# Substitutions in an antibody Fv against UPF0102 protein HOJ77_03100

The target was the bacterial UPF0102 protein HOJ77_03100.

Target sequence: MAKHNKLGKDGELIAFMVLQRDGYNILQTNWKFQKAEVDIIAQKDGFLIFIEVKTRGSKKFGNPSDSIDKKKISLYKDAVEGYLEQYPSELEVRFDVVNIIIGKDETEIEHIPNAF

Starting Fv, numbered sequentially along each chain: VH: QVQLVQSGAEVKKPGSSVKVSCKASGGTSGPSTLSWVRQAPGQGLEWMGWIIPTPGVVNYAQKFQGRVIITADESSNTAYMELNSLKSEDTAVYYCAKDLNPSNPYSPDDPGQKIEIWGQGTMVTVSS VL: DIVLTQTPLSLPVSLGDQASISCRSSQSLVNSNGNTHLHWYLQKPGQSPKLLIYKVSNRASGVPDRFSGSGSGTDFTLKISRVEAEDLGVYFCSQEYRSFRWTFGAGTKLELK

Modelled complex:
């Protein structure tokens, strides 16, 4: 049974839809390596892209794009190394954020390339 | 082949509500939006909102917030649009439309190609 | 929401003419991932709208090559190189750029002189 809340899982489904519709080749979802978990790994335009999905239930709690801490960035870099050991690639690595706000009557979606 | 089949025409009185159904037949895969769009006689197209049936997330057009409720029943592959507090200006043909994702691994279409299907429309007439 | 302004609203033509329809957006439709979600539709009387052009310039399946789309940012154009009888009807531009919030232009009626 998953320990993640429903809001986070809904956000990841929406992010998957957004990226797939925009022509991203989705390679992995919820990929784990040691202490790191990467929400989405995708490929597009010569990039291998590691994507963090940030989801909130209301604008009242601020924009989900609020900073990604240094520990998380370090874990993502470890995940890149682990991924490339299993799936060698010559593609340039990129880190993106997808911000999602799921309200009662509105949903906001923002994809930020090169976010970290 | 995916088709969208809508419920039949309705005649309503001002102040009442209408609930239009849109049943998808044929397979779809992955999350996608299902939108409701209306067209008053002789007028243009107005988007009312969308639903992503799984996980049931909605997004309503500002004009219809507070009056529209969009839902989906995954077990029957049916979406619904309910419009409350009807007025004569709500007389229109109501369409459902679905954007099929061509990059979905279960679709035979070219990656990146936009594929969109529309229901046949449901005439809703609001008159005294 | 994003407003799309179409011109002209009525376009009388003779068969074989070139036709050009303009769509202007109240804000840029280029999103942060580089895509531009501006689409064109044809609606004939009594029918649902039918997709012609997606993402500015890509013809939908089955659409003849006499239809072409172009533009950038906020200004977009649909062209028909040689109008045929089957091309008559109302043309709409649409966008769903931010969070798939779909809006439409008011339409351009392509009709015989």
């Amino acid at each position: 049974m998953a320990k993640h809340n429903k809001l986070g899982k809904d956000g990841e489904l929406i992010a998957f839809m957004v990226l797939q519709r925009d022509g991203y080749n989705i390679l992995q979802t919820n990929w784990k390596f040691q202490k790191a978990e990467v929400d989405i790994i995708a490929q597009k335009d010569g990039f291998l892209i590691f994507i963090e999905v940030k989801t909130r239930g209301s604008k009242k709690f601020g924009n989900p794009s609020d900073s990604i801490d240094k520990k998380k960035i370090s874990l993502y870099k470890d995940a890149v190394e682990g991924y490339l050991e299993q799936y060698p690639s010559e593609l340039e690595v990129r880190f993106d954020v997808v911000n999602i706000i799921i309200g009662k009557d509105e949903t906001e979606i923002e994809h930020i390339p090169n976010a970290f | 082949q995916v088709q969208l089949v809508q419920s039949g025409a309705e005649v309503k009185k001002p102040g009442s509500s209408v609930k239009v159904s849109c049943k998808a037949s044929g397979g779809t895969s992955g999350p996608s939006t299902l939108s409701w769009v209306r067209q008053a006689p002789g007028q243009g197209l107005e988007w009312m909102g969308w639903i992503i049936p799984t996980p049931g997330v909605v997004n309503y057009a500002q004009k219809f917030q507070g009056r529209v409720i969009i839902t989906a029943d995954e077990s029957s592959n049916t979406a619904y649009m309910e419009l409350n507090s009807l007025k004569s200006e709500d007389t229109a043909v109501y369409y459902c439309a679905k954007d099929l994702n061509p990059s979905n691994p279960y679709s035979p279409d070219d990656p990146g190609q936009k594929i969109e299907i529309w229901g046949q429309g449901t005439m809703v007439t609001v008159s005294s | 929401d994003i407003v799309l302004t179409q011109t002209p609203l009525s376009l009388p033509v003779s068969l074989g003419d070139q036709a050009s329809i303009s769509c202007r957006s109240s804000q840029s439709l280029v999103n942060s991932n580089g895509n531009t979600h501006l689409h064109w539709y044809l609606q004939k009387p009594g029918q649902s709208p039918k997709l012609l052009i997606y993402k500015v310039s890509n013809r939908a399946s089955g659409v003849p090559d006499r239809f072409s789309g172009s533009g950038s940012g906020t200004d977009f154009t649909l062209k028909i190189s040689r109008v045929e009888a089957e091309d008559l009807g109302v043309y709409f531009c649409s966008q769903e750029y931010r969070s798939f919030r779909w809006t439409f232009g008011a339409g351009t009626k392509l009709e015989l002189k």

All structures and all effects of substitutions described here were computed, not measured.

## VL F100Y

Bearing the VL F100Y substitution, the Fv was predicted to bind far less strongly than the starting design. This CDR-L3 phenylalanine had nestled against target M17, V18, R21 and I109, a largely nonpolar patch. The variant could not be placed reliably on the target, but the added hydroxyl may have lacked either room or a polar partner.

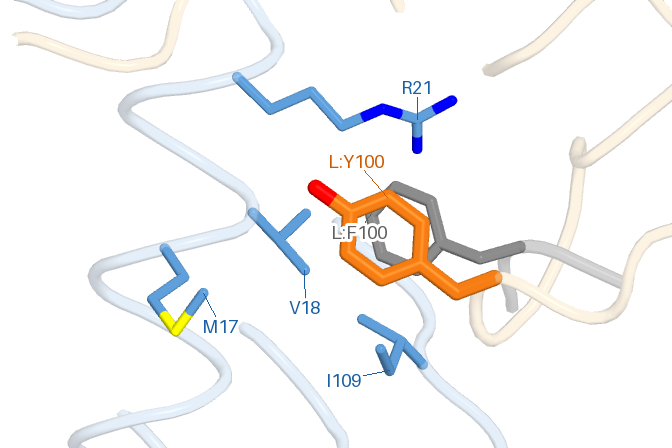
VL F100Y, with the old side chain in gray, the new one in orange, and target M17, V18, R21 and I109 in blue. Here and below, any dashes link polar atoms that lie close in one sampled model; only those that persist from model to model count as bonds in the text.

## VL S99G

VL S99G rendered the modelled Fv far less potent at binding than the current lead, still the starting design. The serine, also in CDR-L3, had hydrogen-bonded to the backbone of target I109. With glycine no dependable binding mode emerged, plausibly because the hydroxyl was gone and the loop more flexible.

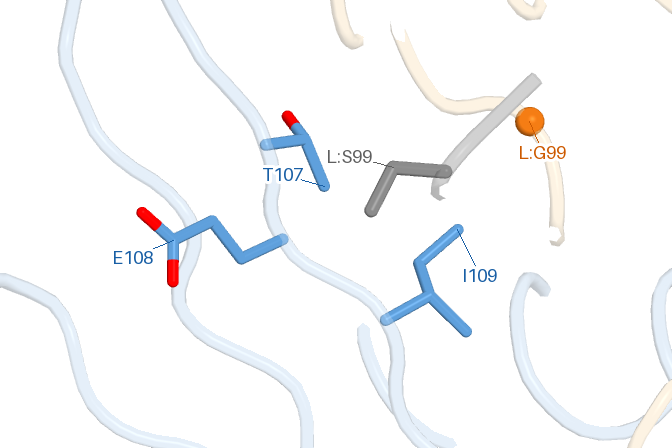
VL S99G, overlaid on the earlier pose, beside target T107, E108 and I109.

## VH P31A

Against this target, VH P31A made for a much worse predicted binder. The CDR-H1 proline had rested on target M17, whereas the alanine variant had no well-defined placement. Proline supplies both nonpolar surface and a restrained backbone, and losing either could have mattered.

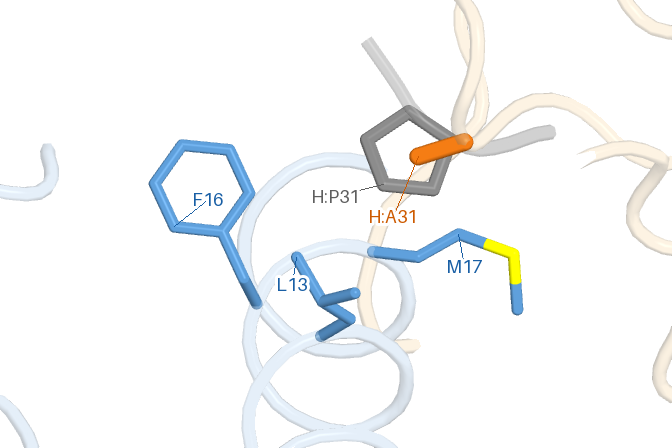
VH P31A, superimposed on the earlier pose, with target L13, F16 and M17.

## VL S99L

With VL S99L, the Fv was expected to bind far more weakly. Leucine could not replace the serine's hydrogen bond to target I109, and the geometry of the complex became uncertain. Hydrophobic bulk was apparently no substitute for a small polar group next to the target's main chain.

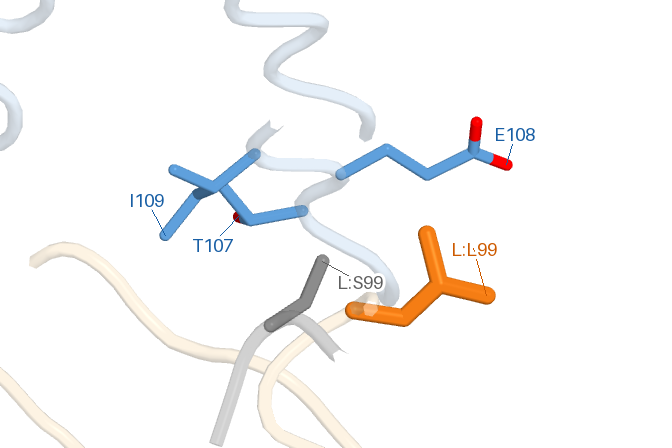
VL S99L, laid onto the earlier pose, near target T107, E108 and I109.

## VH N104G

VH N104G left the Fv far less potent in predicted binding than the current lead. This CDR-H3 asparagine had made no persistent contact with the target, and the variant gave no trustworthy complex, so contacts did not explain the loss. An effect on loop shape was one possibility.

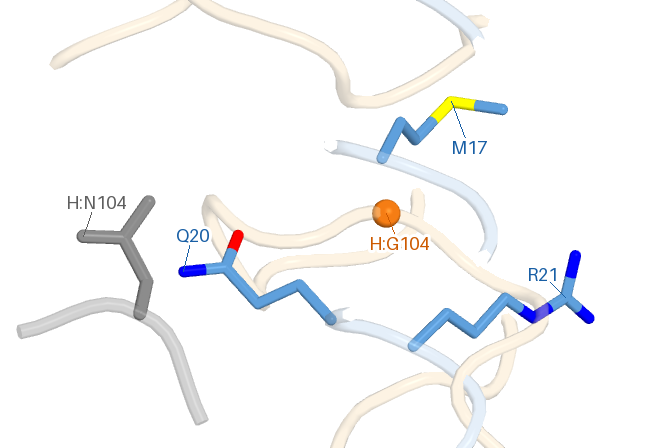
VH N104G, overlaid on the earlier pose, with target M17, Q20 and R21.

## VH D99K

VH D99K made for a much poorer binder in the prediction. The CDR-H3 aspartate had formed a salt bridge with target R21. The lysine variant found no convincing orientation, probably because reversing the charge turned that attraction into repulsion, with VH K114 already close to the same arginine.

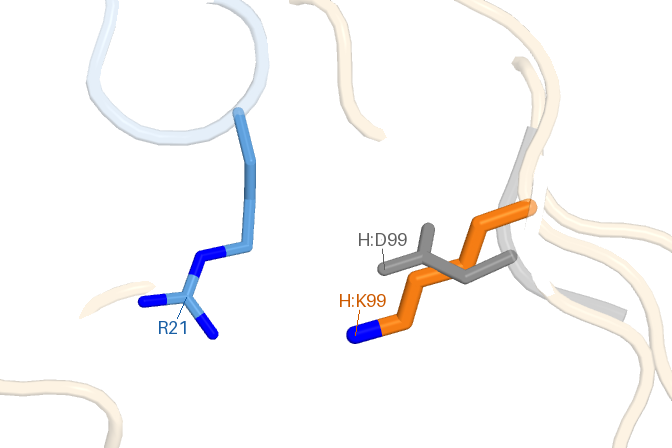
VH D99K and target R21.

## VL S99Y

Carrying VL S99Y, the Fv was computed to bind much less strongly. Where serine had bonded to the target I109 backbone, tyrosine yielded no reliable arrangement. It retained a hydroxyl, but at the end of a large ring that group presumably reached too far to serve the same purpose.

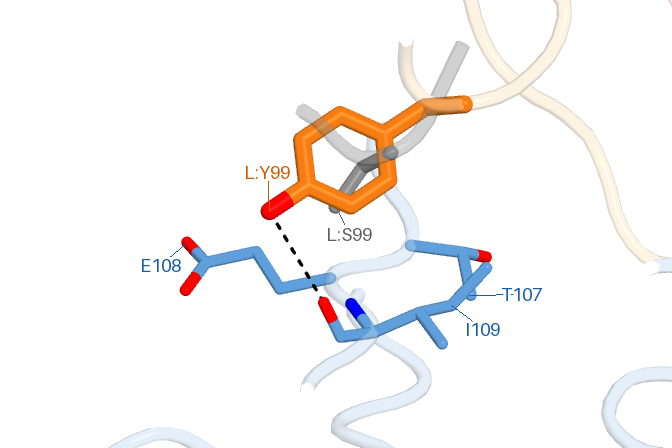
VL S99Y alongside target T107, E108 and I109.

## VH S103Q

VH S103Q rendered the Fv more potent in predicted binding than the starting design. The CDR-H3 serine had only grazed target Q20. Glutamine lay against target Q20 and I26, hydrogen-bonding to the former and to the backbone of the latter, while VH D99 and N101 settled against target R21. The longer side chain seemed to deliver a polar group to partners beyond serine's reach. This variant became the current lead.

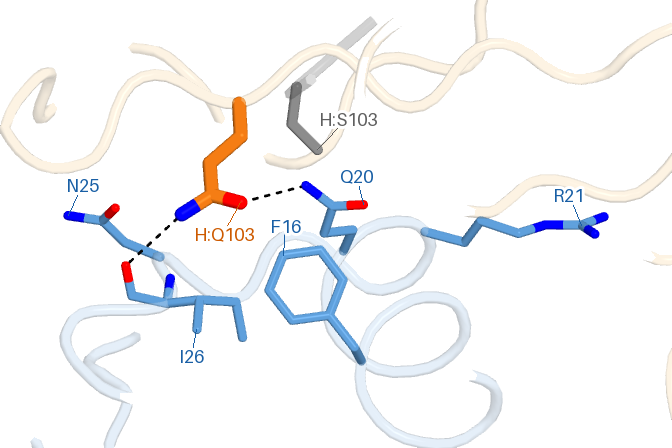
VH S103Q among target F16, Q20, R21, N25 and I26.

## VH I52L

Added to the current lead, VH I52L made for a worse predicted binder. In CDR-H2, isoleucine had touched both I14 and M17 on the target helix, but leucine kept only I14. VH P31 also lost target L13, and VH Q103 lost its hold on target I26, although VL N31 gained a hydrogen bond to target D22. Since the two side chains are isomers, the position of the branch probably governed the fit.

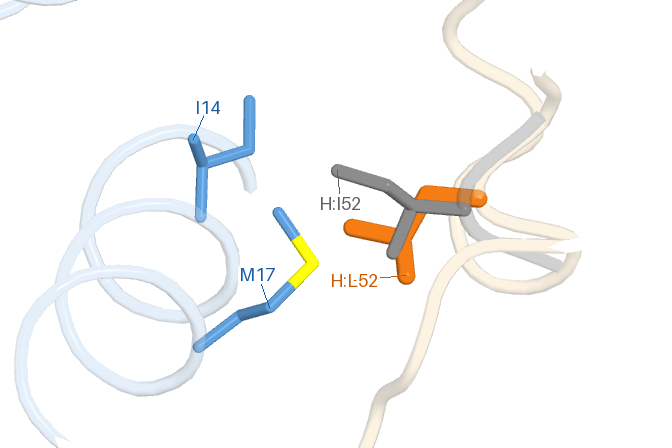
VH I52L with target I14 and M17.

## VH P55I

Bearing VH P55I, the Fv was predicted to bind far more strongly than the current lead. The CDR-H2 proline had contacted target D10 and L13. Isoleucine kept both, reached target I14, and made a hydrogen bond from its own backbone to target K6. A larger nonpolar side chain and a less constrained backbone may both have helped the loop fit the helix.

The changes extended across the interface. VL H37 came against target R21 and hydrogen-bonded to target D22, and the VL E96 backbone bonded to the same arginine. Meanwhile VH T33, V57 and D99 gave up close packing with target M17, I14 and R21, respectively. This variant, which retained VH S103Q, became the current lead.

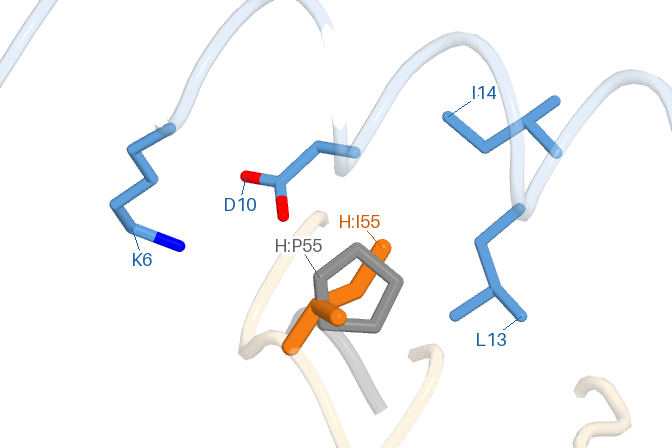
VH P55I beside target K6, D10, L13 and I14.

## VL H37F

VL H37F left the modelled Fv about as potent at binding as the current lead, and was not kept. Like the CDR-L1 histidine, phenylalanine leaned on target R21, but it touched target D22 without a hydrogen bond, and the VL Y97 backbone lost its bond to target R21. New hydrogen bonds from VL N33 to target D22 and from VL S32 to the target H111 backbone may have compensated.

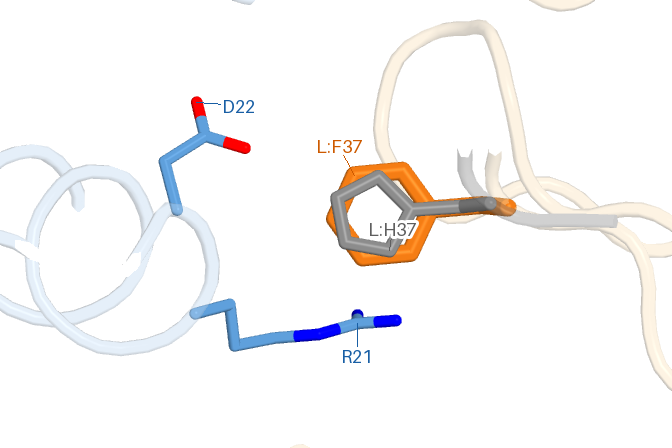
VL H37F with target R21 and D22.

## VL S99Q

VL S99Q made for a weaker binder by prediction. Glutamine lay along target E108 and I109 but lacked the serine's hydrogen bond to the I109 backbone. Polarity alone thus seemed insufficient, and the side chain was probably too long. The loss was milder than with glycine, leucine or tyrosine, but those had been tried in a different background.

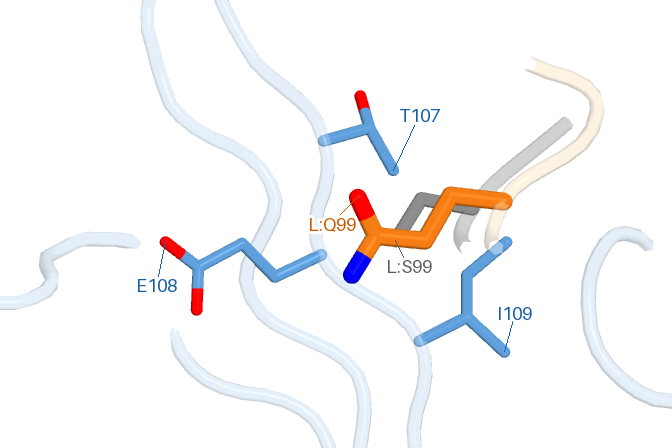
VL S99Q next to target T107, E108 and I109.

## VL N33A

With VL N33A, predicted binding strength was essentially unchanged, and the current lead stood. In that lead, the CDR-L1 asparagine only brushed target D22, Y24, K44 and D45. Alanine sat against target Y24 and K44, suggesting an even trade of marginal contacts.

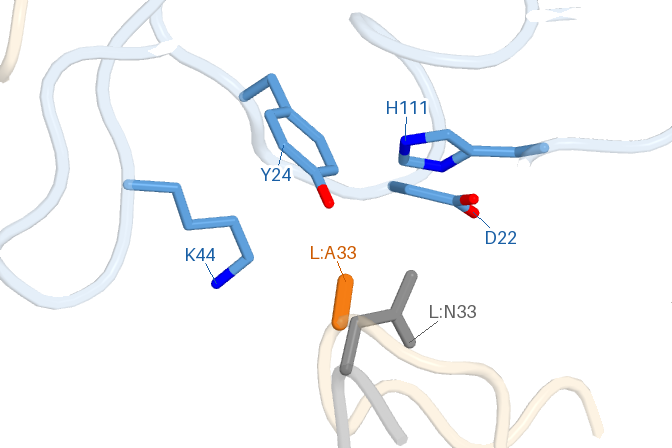
VL N33A near target D22, Y24, K44 and H111.

## VL Y97S

VL Y97S left the Fv about equal to the current lead in expected binding potency, and was not adopted. Both residues hydrogen-bonded to target R21 through the CDR-L3 backbone, which probably explained why the ring was dispensable. VL N33 also gained a hydrogen bond to target D22.

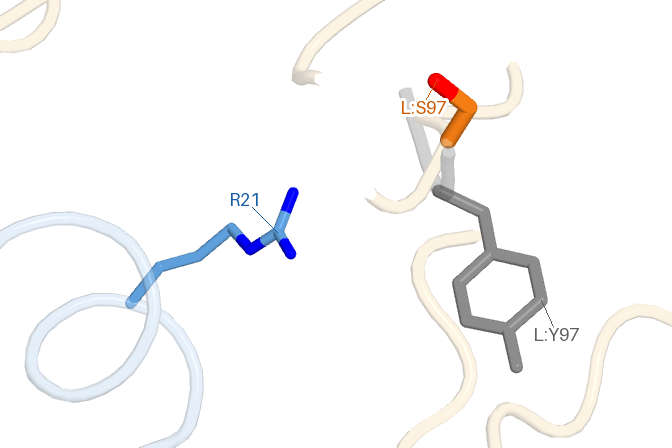
VL Y97S and target R21.

## VH S103Q with VH P55I

The best design overall carried VH S103Q and VH P55I. It had a confidently modelled interface and was predicted to bind far better than the starting Fv.

Final sequence: VH: QVQLVQSGAEVKKPGSSVKVSCKASGGTSGPSTLSWVRQAPGQGLEWMGWIIPTIGVVNYAQKFQGRVIITADESSNTAYMELNSLKSEDTAVYYCAKDLNPQNPYSPDDPGQKIEIWGQGTMVTVSS VL: DIVLTQTPLSLPVSLGDQASISCRSSQSLVNSNGNTHLHWYLQKPGQSPKLLIYKVSNRASGVPDRFSGSGSGTDFTLKISRVEAEDLGVYFCSQEYRSFRWTFGAGTKLELK

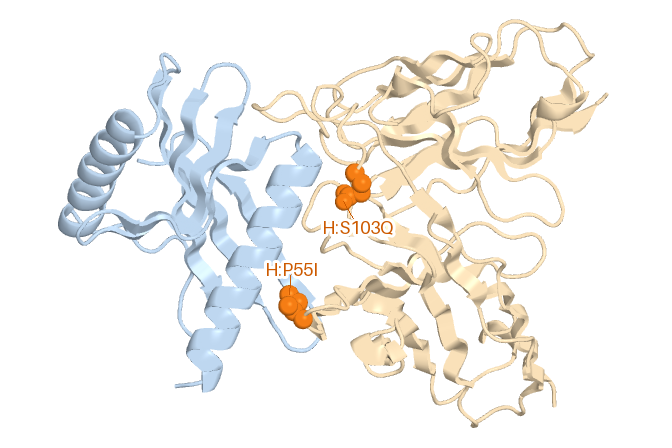
The whole final complex, with the target in pale blue, the Fv in pale orange, and the VH P55I and S103Q side chains as orange spheres.

## What the predictions favored

Along target L13, I14, M17 and V18, the predictions favored closely fitted nonpolar side chains: proline at VH 31, isoleucine at VH 52 and 55, and phenylalanine at VL 100. Target D105 to I109 called for hydrogen bonds, many involving backbone, from VH V58, N59, Y60 and Q65 and from VL S99, where serine outperformed every replacement tried.

Target R21 and D22 were held by VL N35 and H37 and the backbones of VL E96 and Y97. This region was more forgiving, accepting alanine at VL 33, phenylalanine at VL 37 or serine at VL 97. In CDR-H3, the predictions preferred aspartate at VH 99, glutamine at VH 103 and asparagine at VH 104, although none was among the final model's steady contacts.

The changes to avoid were a positive charge facing target R21, loss of the small hydroxyl-bearing side chain at VL 99, glycine at VH 104, and the seemingly mild substitutions VH P31A, VH I52L and VL F100Y around target M17.